# Redesigning a nanobody against Jannaschia acetolactate synthase

The target is acetolactate synthase from Jannaschia.

Target sequence: MIRVAALLLAVATPVVAQETIPSGQALVLWEVMWERIEGGGTQAVLRFIAPGVAREGGTVGPEAALTDLDWLCATHAVPLSRLPAARADSVVITMMDRPVPRGVTDPDATQYFGLYTIENGECSPEDY

Starting nanobody, numbered sequentially along the chain: QVQLVETGGGSVQAGDSLTLSCAASERLSRFIFIGWYRQVPGKEREPVAALSAGSGRANYADSVEGRFTISRDNAKNTMYLRMSSLKPEDTAVYYCAAATRRLGDPPEDYWGQGTQVTVSS

Here is the predicted structure of the unmutated complex.
């Protein structure tokens, strides 16, 4: 009777922030920009393509899109802002159903925006 | 592991032009952005210019806009910074840097070793 000592390779997968965005929609980070804020500081602009928010054929409505924006700030913008190459004090997150250049109005496109400050690794939504 | 290598630094006179190159060990499309930073001794590194990988849009610091042009050659995995109308204030070590960010993975940045640019009056 051969007894093989079972090598217990407990593959402890680290708990990683999952790609489970609240709406379940697909997203692609399309454009990253930095803008200097008057008075000092840097604002990152993160612009995502999200076909799911389209007015026609989309499955993600306004409330779900706004919930997704908060999630993107916490799980995407905060970790990115800690990198020396990508440091930022605030962030604008844009979700567009199609590529819309910054500063261009496209009446057929759906866009959602969130403005956040990042303090102590946490997102604080800004109204205005 | 991603490697970035800068070349093209040197000493020039005010008003001259100089082109920096950044060769990456990976396709540039693997990054969310790639760009240039500079550092004067005793000061923090500051952003100079960057390209968004998706849109291809260039983003410049106010102090260099209109004088510097960032570009890329995807076939060579190389990014360039054409610096024209150079000023003594542009004297610094210039670093190429890039970042990756995929949902589900920790973001990482990568930096080159730096190349010196010196602009004499």
């Amino acid at each position: 009777m051969i007894r093989v000592a079972a090598l217990l390779l407990a593959v402890a997968t680290p708990v990683v922030a999952q790609e489970t965005i609240p709406s379940g929609q697909a997203l692609v980070l399309w454009e990253v920009m930095w803008e200097r804020i008057e008075g000092g500081g840097t604002q990152a602009v993160l612009r995502f393509i999200a076909p799911g928010v389209a007015r026609e054929g989309g499955t993600v409505g306004p409330e779900a899109a706004l919930t997704d924006l908060d999630w993107l700030c916490a799980t995407h913008a905060v970790p990115l802002s800690r990198l020396p190459a990508a440091r930022a004090d605030s962030v604008v997150i844009t979700m567009m159903d199609r590529p819309v250049p910054r500063g261009v109005t496209d009446p057929d496109a759906t866009q959602y925006f969130g403005l956040y400050t990042i303090e102590n690794g946490e997102c604080s939504p800004e109204d205005y | 592991q991603v490697q970035l290598v800068e070349t093209g630094g040197g000493s020039v006179q005010a008003g001259d032009s100089l082109t920096l190159s950044c060769a990456a060990s990976e396709r540039l499309s693997r990054f969310i952005f790639i760009g240039w930073y500079r550092q004067v001794p005793g000061k923090e590194r500051e952003p100079v210019a960057a390209l968004s990988a998706g849109s291809g849009r260039a983003n410049y610091a106010d102090s260099v806009e209109g004088r510097f042009t960032i570009s890329r050659d995807n076939a060579k995995n190389t990014m360039y910074l054409r610096m024209s109308s150079l000023k003594p204030e542009d004297t610094a070590v210039y670093y190429c840097a890039a970042a990756t960010r995929r949902l589900g993975d920790p973001p990482e940045d990568y930096w080159g070793q730096g190349t010196q640019v010196t602009v004499s009056s």

All structures and binding outcomes here are computed predictions, and none comes from an assay.

1. Does D to S at position 109 improve predicted binding? No, it makes it far worse. In the starting binder, D109 of CDR3 rests against the target's L83 and A85 and hydrogen bonds to the A85 backbone. The variant has no reliable modelled placement, so its contacts are unknown, but serine may be too short to make that bond.

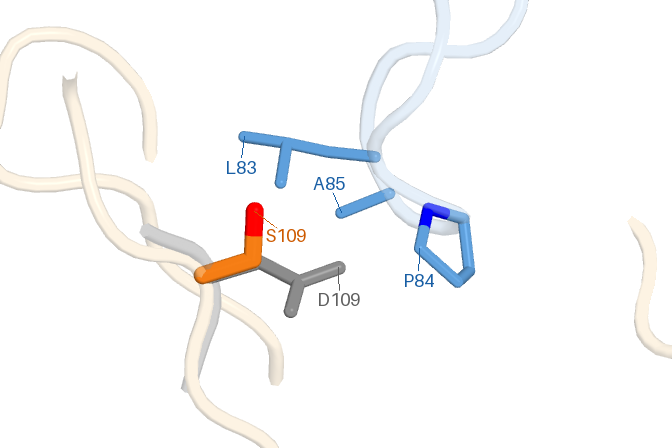
D to S at position 109, overlaid on the earlier pose near L83, P84 and A85, with the old side chain gray, the new one orange and target residues blue. Throughout, dashed lines are the polar contacts of just the one model drawn; the description keeps to bonds found in a majority of the models.

2. Is S to G at position 55 tolerated without loss of predicted affinity? No, much of it is lost. S55 in CDR2 lies against the target's W30 and E31, pairing backbone to backbone with W30 and hydrogen bonding to E31. The variant cannot be placed with confidence. Glycine removes the hydroxyl and adds flexibility, and either could loosen the hold on this target strand.

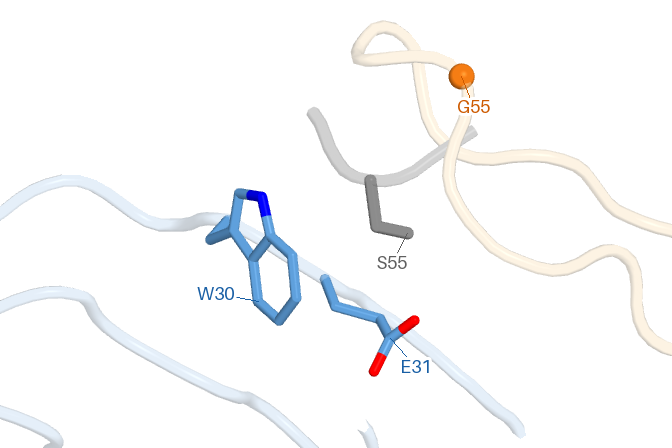
S to G at position 55, overlaid on the earlier pose beside target W30 and E31.

3. Does S to I at position 52 strengthen predicted binding? No, it gets far weaker. S52, also in CDR2, touches the target's E31 and hydrogen bonds to the backbone of V32. With isoleucine, no dependable complex emerges. Its side chain cannot hydrogen bond, which may matter beside a strand's polar backbone.

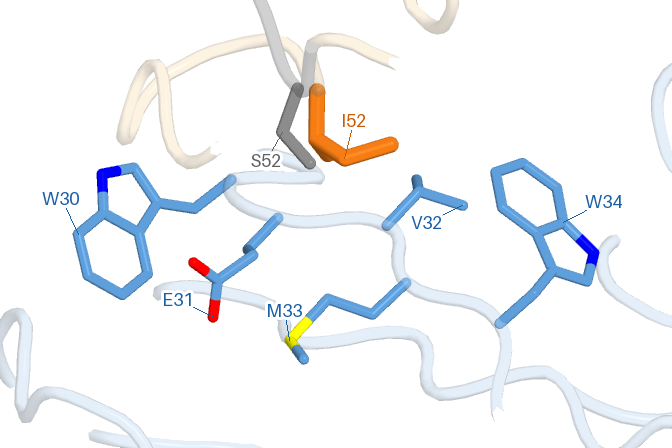
S to I at position 52, overlaid on the earlier pose along target W30 to W34.

4. Does D to W at position 109 improve modelled binding? No, it makes it much worse, and the binder's position becomes uncertain. Tryptophan offers a broad surface to the target's L83 and A85, but probably cannot reproduce aspartate's compact fit and backbone bond. Both a smaller and a larger residue now fall short here.

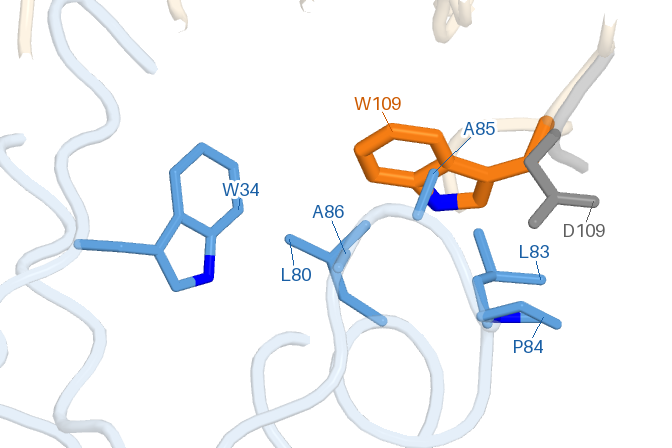
D to W at position 109, overlaid on the earlier pose near target W34, L80 and L83 to A86.

5. Is R to Y at position 57 tolerated without loss of computed affinity? No, affinity drops. R57 in CDR2 lies across the target's E31 and M33. Tyrosine keeps only M33, and a new contact between the binder's I32 and the target's V32 does not compensate. A positive side chain plausibly suits the acidic E31 better than a neutral ring does.

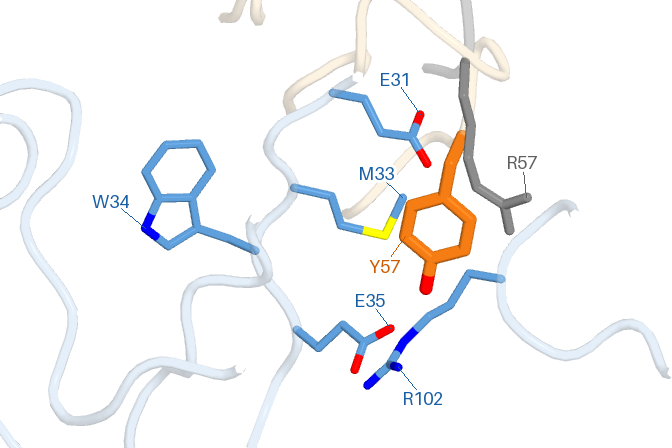
R to Y at position 57, with target E31, M33 and W34 nearby.

6. Does F to A at position 33 strengthen modelled binding? No, it gets much weaker. F33 in CDR1 spans two parts of the target, meeting W34 on the strand and A85 and A86 in a loop. The variant's arrangement is unresolved, but shrinking the ring to a methyl group likely leaves a hollow between them.

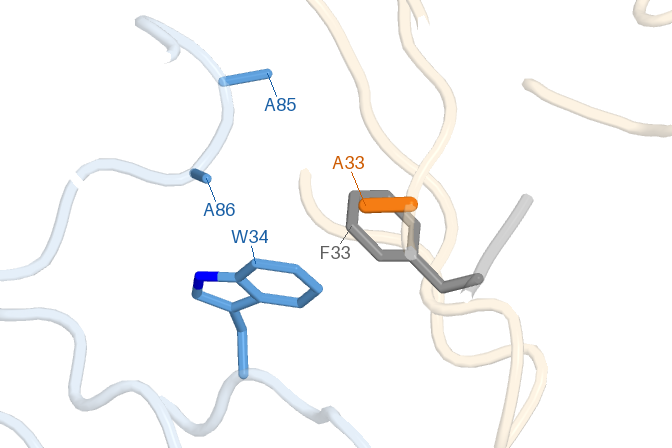
F to A at position 33, beside target W34, A85 and A86.

7. Does S to D at position 52 improve predicted binding? No, it makes it far worse, with no trustworthy placement. Aspartate is polar, but it ordinarily cannot donate a side-chain hydrogen bond as serine can, which may cost the link to the target's V32 backbone. It would also bring a negative charge close to the target's E31.

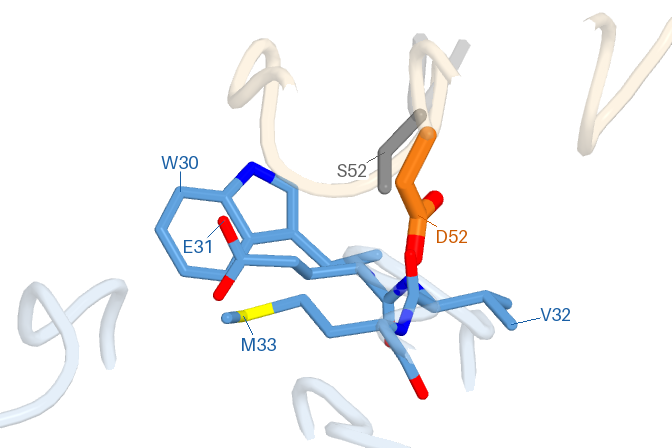
S to D at position 52, overlaid on the earlier pose along target W30 to M33.

8. Is L to R at position 103 tolerated without loss of predicted affinity? No, the loss is large. L103 in CDR3 only grazes the target's H76, and the variant yields no convincing complex. So slight a contact does not explain the result, though leucine might help shape the loop or occupy a spot unsuited to charge.

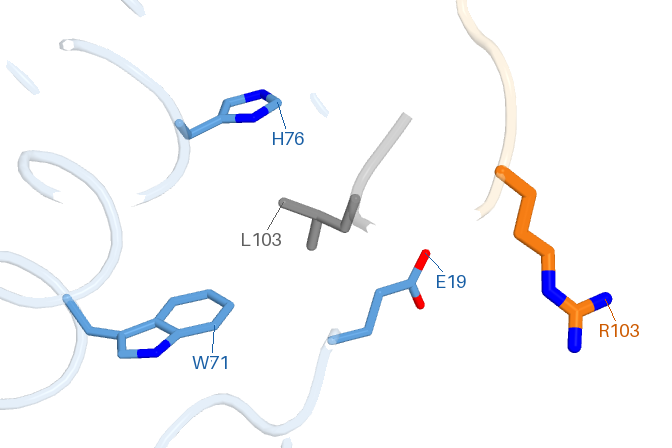
L to R at position 103, overlaid on the earlier pose near target E19, W71 and H76.

9. Does N to Q at position 59 strengthen predicted binding? Yes, it does. This CDR2 residue leans on the target's M33 and hydrogen bonds to the W34 backbone both before and after the mutation. The contacts therefore do not explain the gain, although glutamine's extra methylene may let the same amide reach its partner more comfortably. This variant becomes the running best, and Q59 is carried forward.

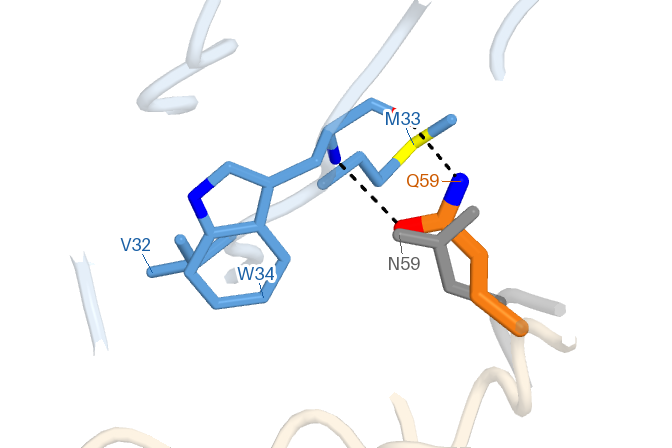
N to Q at position 59, beside target V32, M33 and W34.

10. Does A to S at position 99 improve computed binding? No, it is far worse than for the running best. A99 in CDR3 just brushes the target's L83, and the serine variant has no dependable placement. A hydroxyl may be poorly suited to this nonpolar neighborhood, where it could be shielded from water without finding a partner.

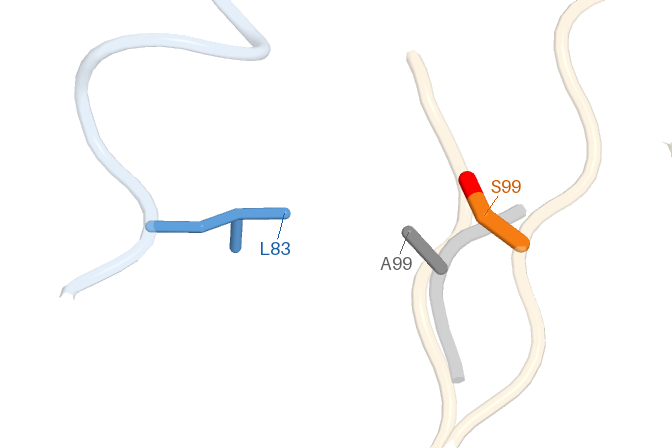
A to S at position 99, near target L83.

11. Is D to I at position 109 tolerated without loss of modelled affinity? No, affinity falls sharply. Isoleucine still meets the target's L83 but gives up A85 and its backbone bond. The binder's Y37 also loses its bond to that backbone, and its F33 loses A85 and A86. New contacts from binder Y37 to target P84, P47 to A85 and G54 to W30 do not make up for this. Together with serine and tryptophan, the result suggests that aspartate helps seat the whole target loop.

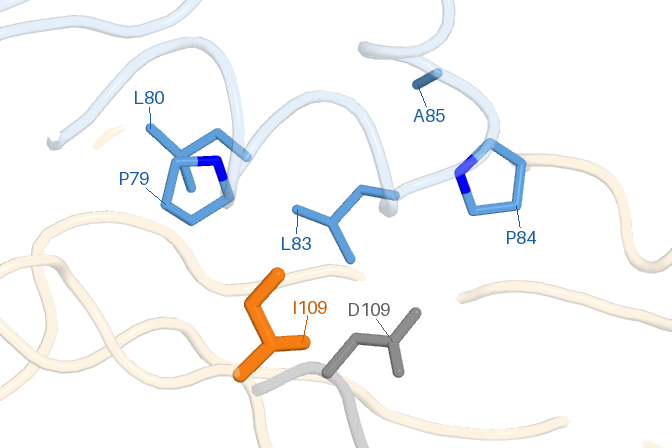
D to I at position 109, near target P79, L80 and L83 to A85.

12. Does S to T at position 52 strengthen predicted binding? No, it gets far weaker. Threonine preserves the contact with the target's E31 and the bond to its V32 backbone, and the binder's E44 gains a salt bridge to target R87. The losses appear in CDR3, where P107 leaves the target's L83 and D109 loses both its contact and its bond with A85. The added methyl may shift how the binder sits, so keeping the local hydrogen bond is apparently not enough.

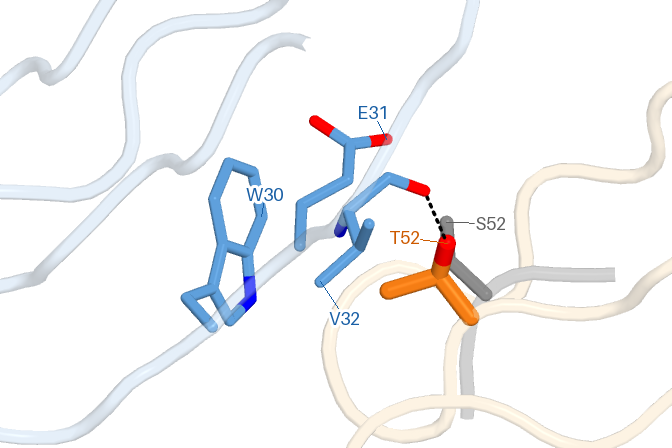
S to T at position 52, beside target W30, E31 and V32.

13. Does S to P at position 52 improve modelled binding? No, it makes it much worse, and the complex becomes uncertain. Proline has neither a hydroxyl nor a backbone NH, and its ring constrains the chain. It could remove the bond to the target's V32 and distort CDR2 at once.

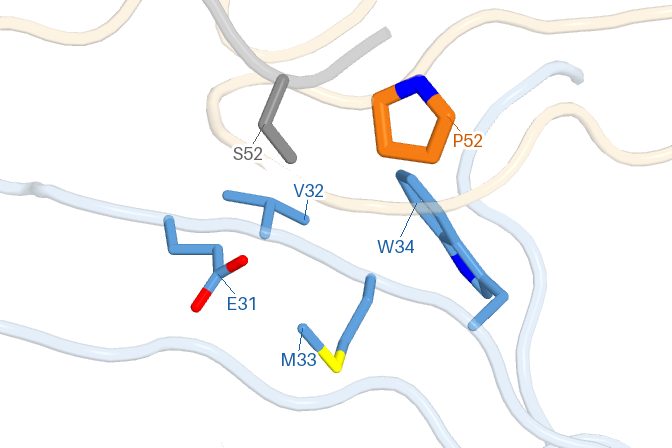
S to P at position 52, along target E31 to W34.

14. Is E to F at position 108 tolerated without loss of predicted affinity? No, a great deal is lost. E108 in CDR3 makes only glancing contact with the target's L83, and the variant cannot be positioned reliably. The contacts offer no clear reason, though a bulky ring might disturb the neighboring binder residues P107 and D109.

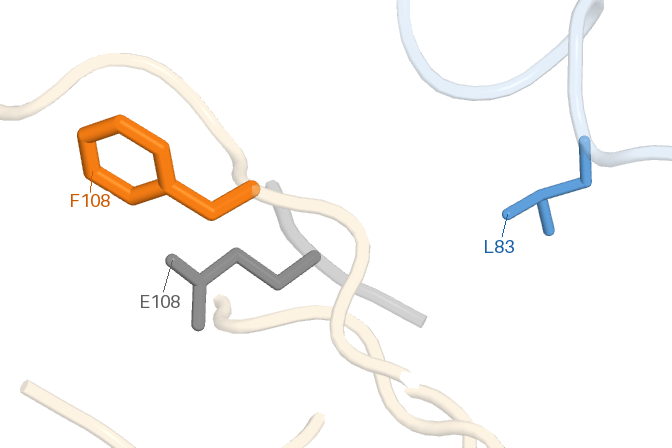
E to F at position 108, near target L83.

15. Does I to F at position 32 strengthen computed binding? No, it gets far weaker. In the running best, I32 of CDR1 nestles among the target's L29, V32 and L80, where strand and helix meet. Phenylalanine gives no credible placement. It is hydrophobic too, so its larger, flatter shape is the likelier problem.

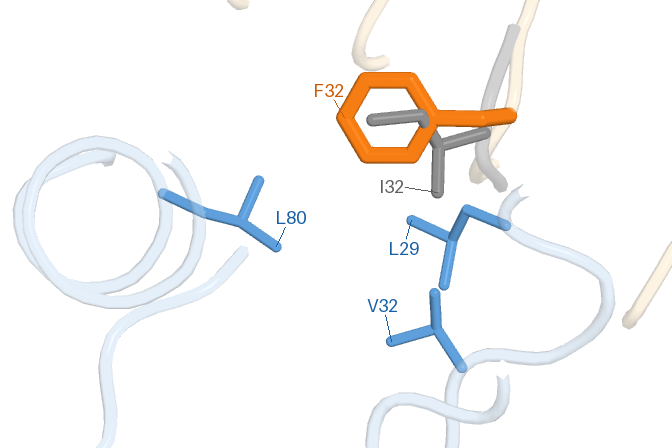
I to F at position 32, overlaid on the earlier pose among target L29, V32 and L80.

16. Does A to V at position 99 improve predicted binding? Yes. Where alanine only skims the target's L83, valine lightly touches L80, L83 and A85. Elsewhere, the binder's F33 gains the target's V32, and Q59 shifts its packing from M33 to W34. Set against serine, this suggests that the site favors a little more nonpolar bulk. V99 joins Q59 in the running best.

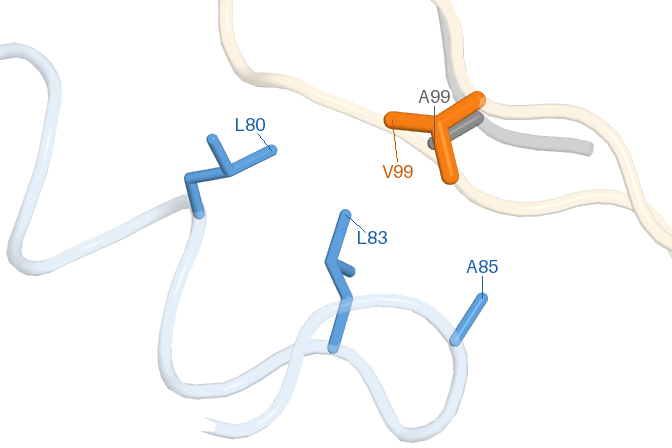
A to V at position 99, near target L80, L83 and A85.

17. Is S to H at position 52 tolerated without loss of modelled affinity? No, affinity is lost. Histidine keeps the bond to the target's V32 backbone and spreads across E31, V32 and M33. The binder's I32 gains target V32, but R57 loses E31, perhaps displaced by the ring. Histidine is large yet costs less than the earlier replacements did against their own running bests, so size alone does not explain this position. Serine's particular bonding geometry may be what counts.

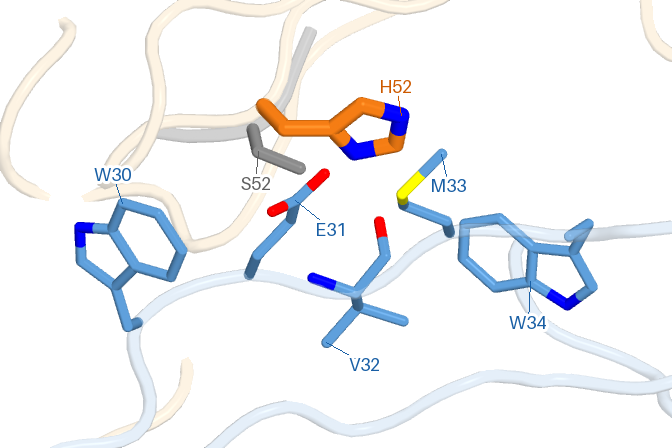
S to H at position 52, along target W30 to W34.

18. Does R to A at position 101 strengthen predicted binding? Yes, it does. R101 in CDR3 hydrogen bonds to the target's T75 backbone and to H76, which it also lies against. Alanine is left with a bond from its own backbone to H76. Meanwhile the binder's L103 gains the target's L72, and P107 loses L83. Removing the long, charged side chain may let CDR3 settle better against the helix. A101 is kept.

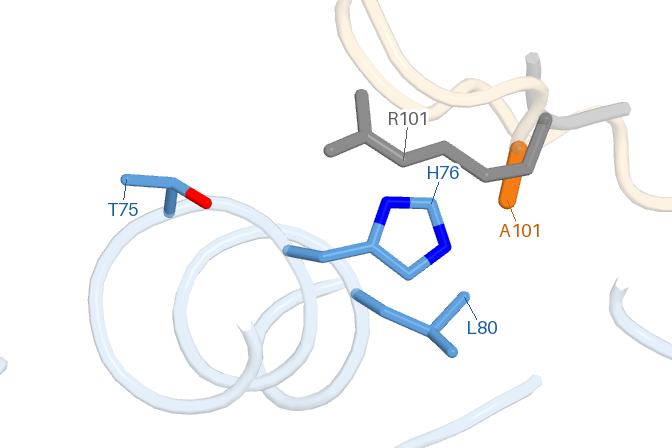
R to A at position 101, near target T75, H76 and L80.

The best design overall combines N to Q at position 59, A to V at position 99 and R to A at position 101. Its modelled interface is confident, and it is predicted to bind far better than the starting nanobody.

Final sequence: QVQLVETGGGSVQAGDSLTLSCAASERLSRFIFIGWYRQVPGKEREPVAALSAGSGRAQYADSVEGRFTISRDNAKNTMYLRMSSLKPEDTAVYYCAAVTARLGDPPEDYWGQGTQVTVSS

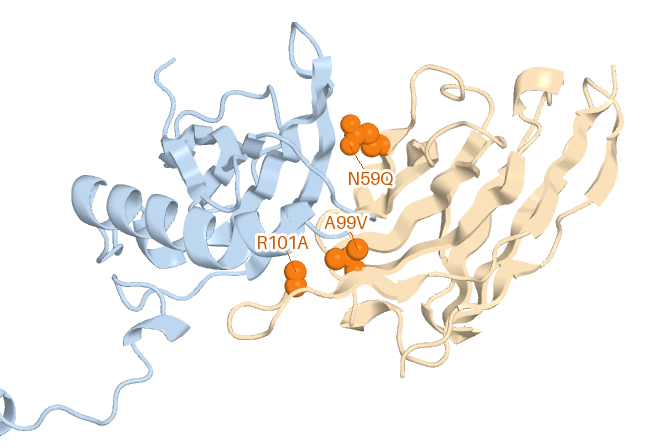
The final complex, with the target pale blue, the binder pale orange and the side chains that differ from the start as orange spheres.

What does this target want from a binder? Along its strand from W30 to W34, the predictions favor hydrogen bonding from CDR2: serine at 52 and 55, glutamine at 59, and arginine at 57, which forms a salt bridge with target E31 in the final model. In CDR1 they favor fitted hydrophobic residues, with isoleucine at 32 against the target's L29 and L80, and phenylalanine at 33 between its strand and loop.

At the target's loop around A85, the predictions favor aspartate at 109 and a modest nonpolar valine at 99. The binder's framework residues Y37 and W111 also contact this loop, though neither is varied. Near the helix, they favor alanine at 101 and leucine at 103, which ends up against the target's L27, F48, L72 and H76.

The predictions argue against replacing S52 or D109, trimming S55 or F33, placing aromatic rings at 32, 57 or 108, and putting serine at 99 or arginine at 103. Even lightly touching positions can matter a great deal in these models, and extra contact surface does not by itself bring better predicted binding.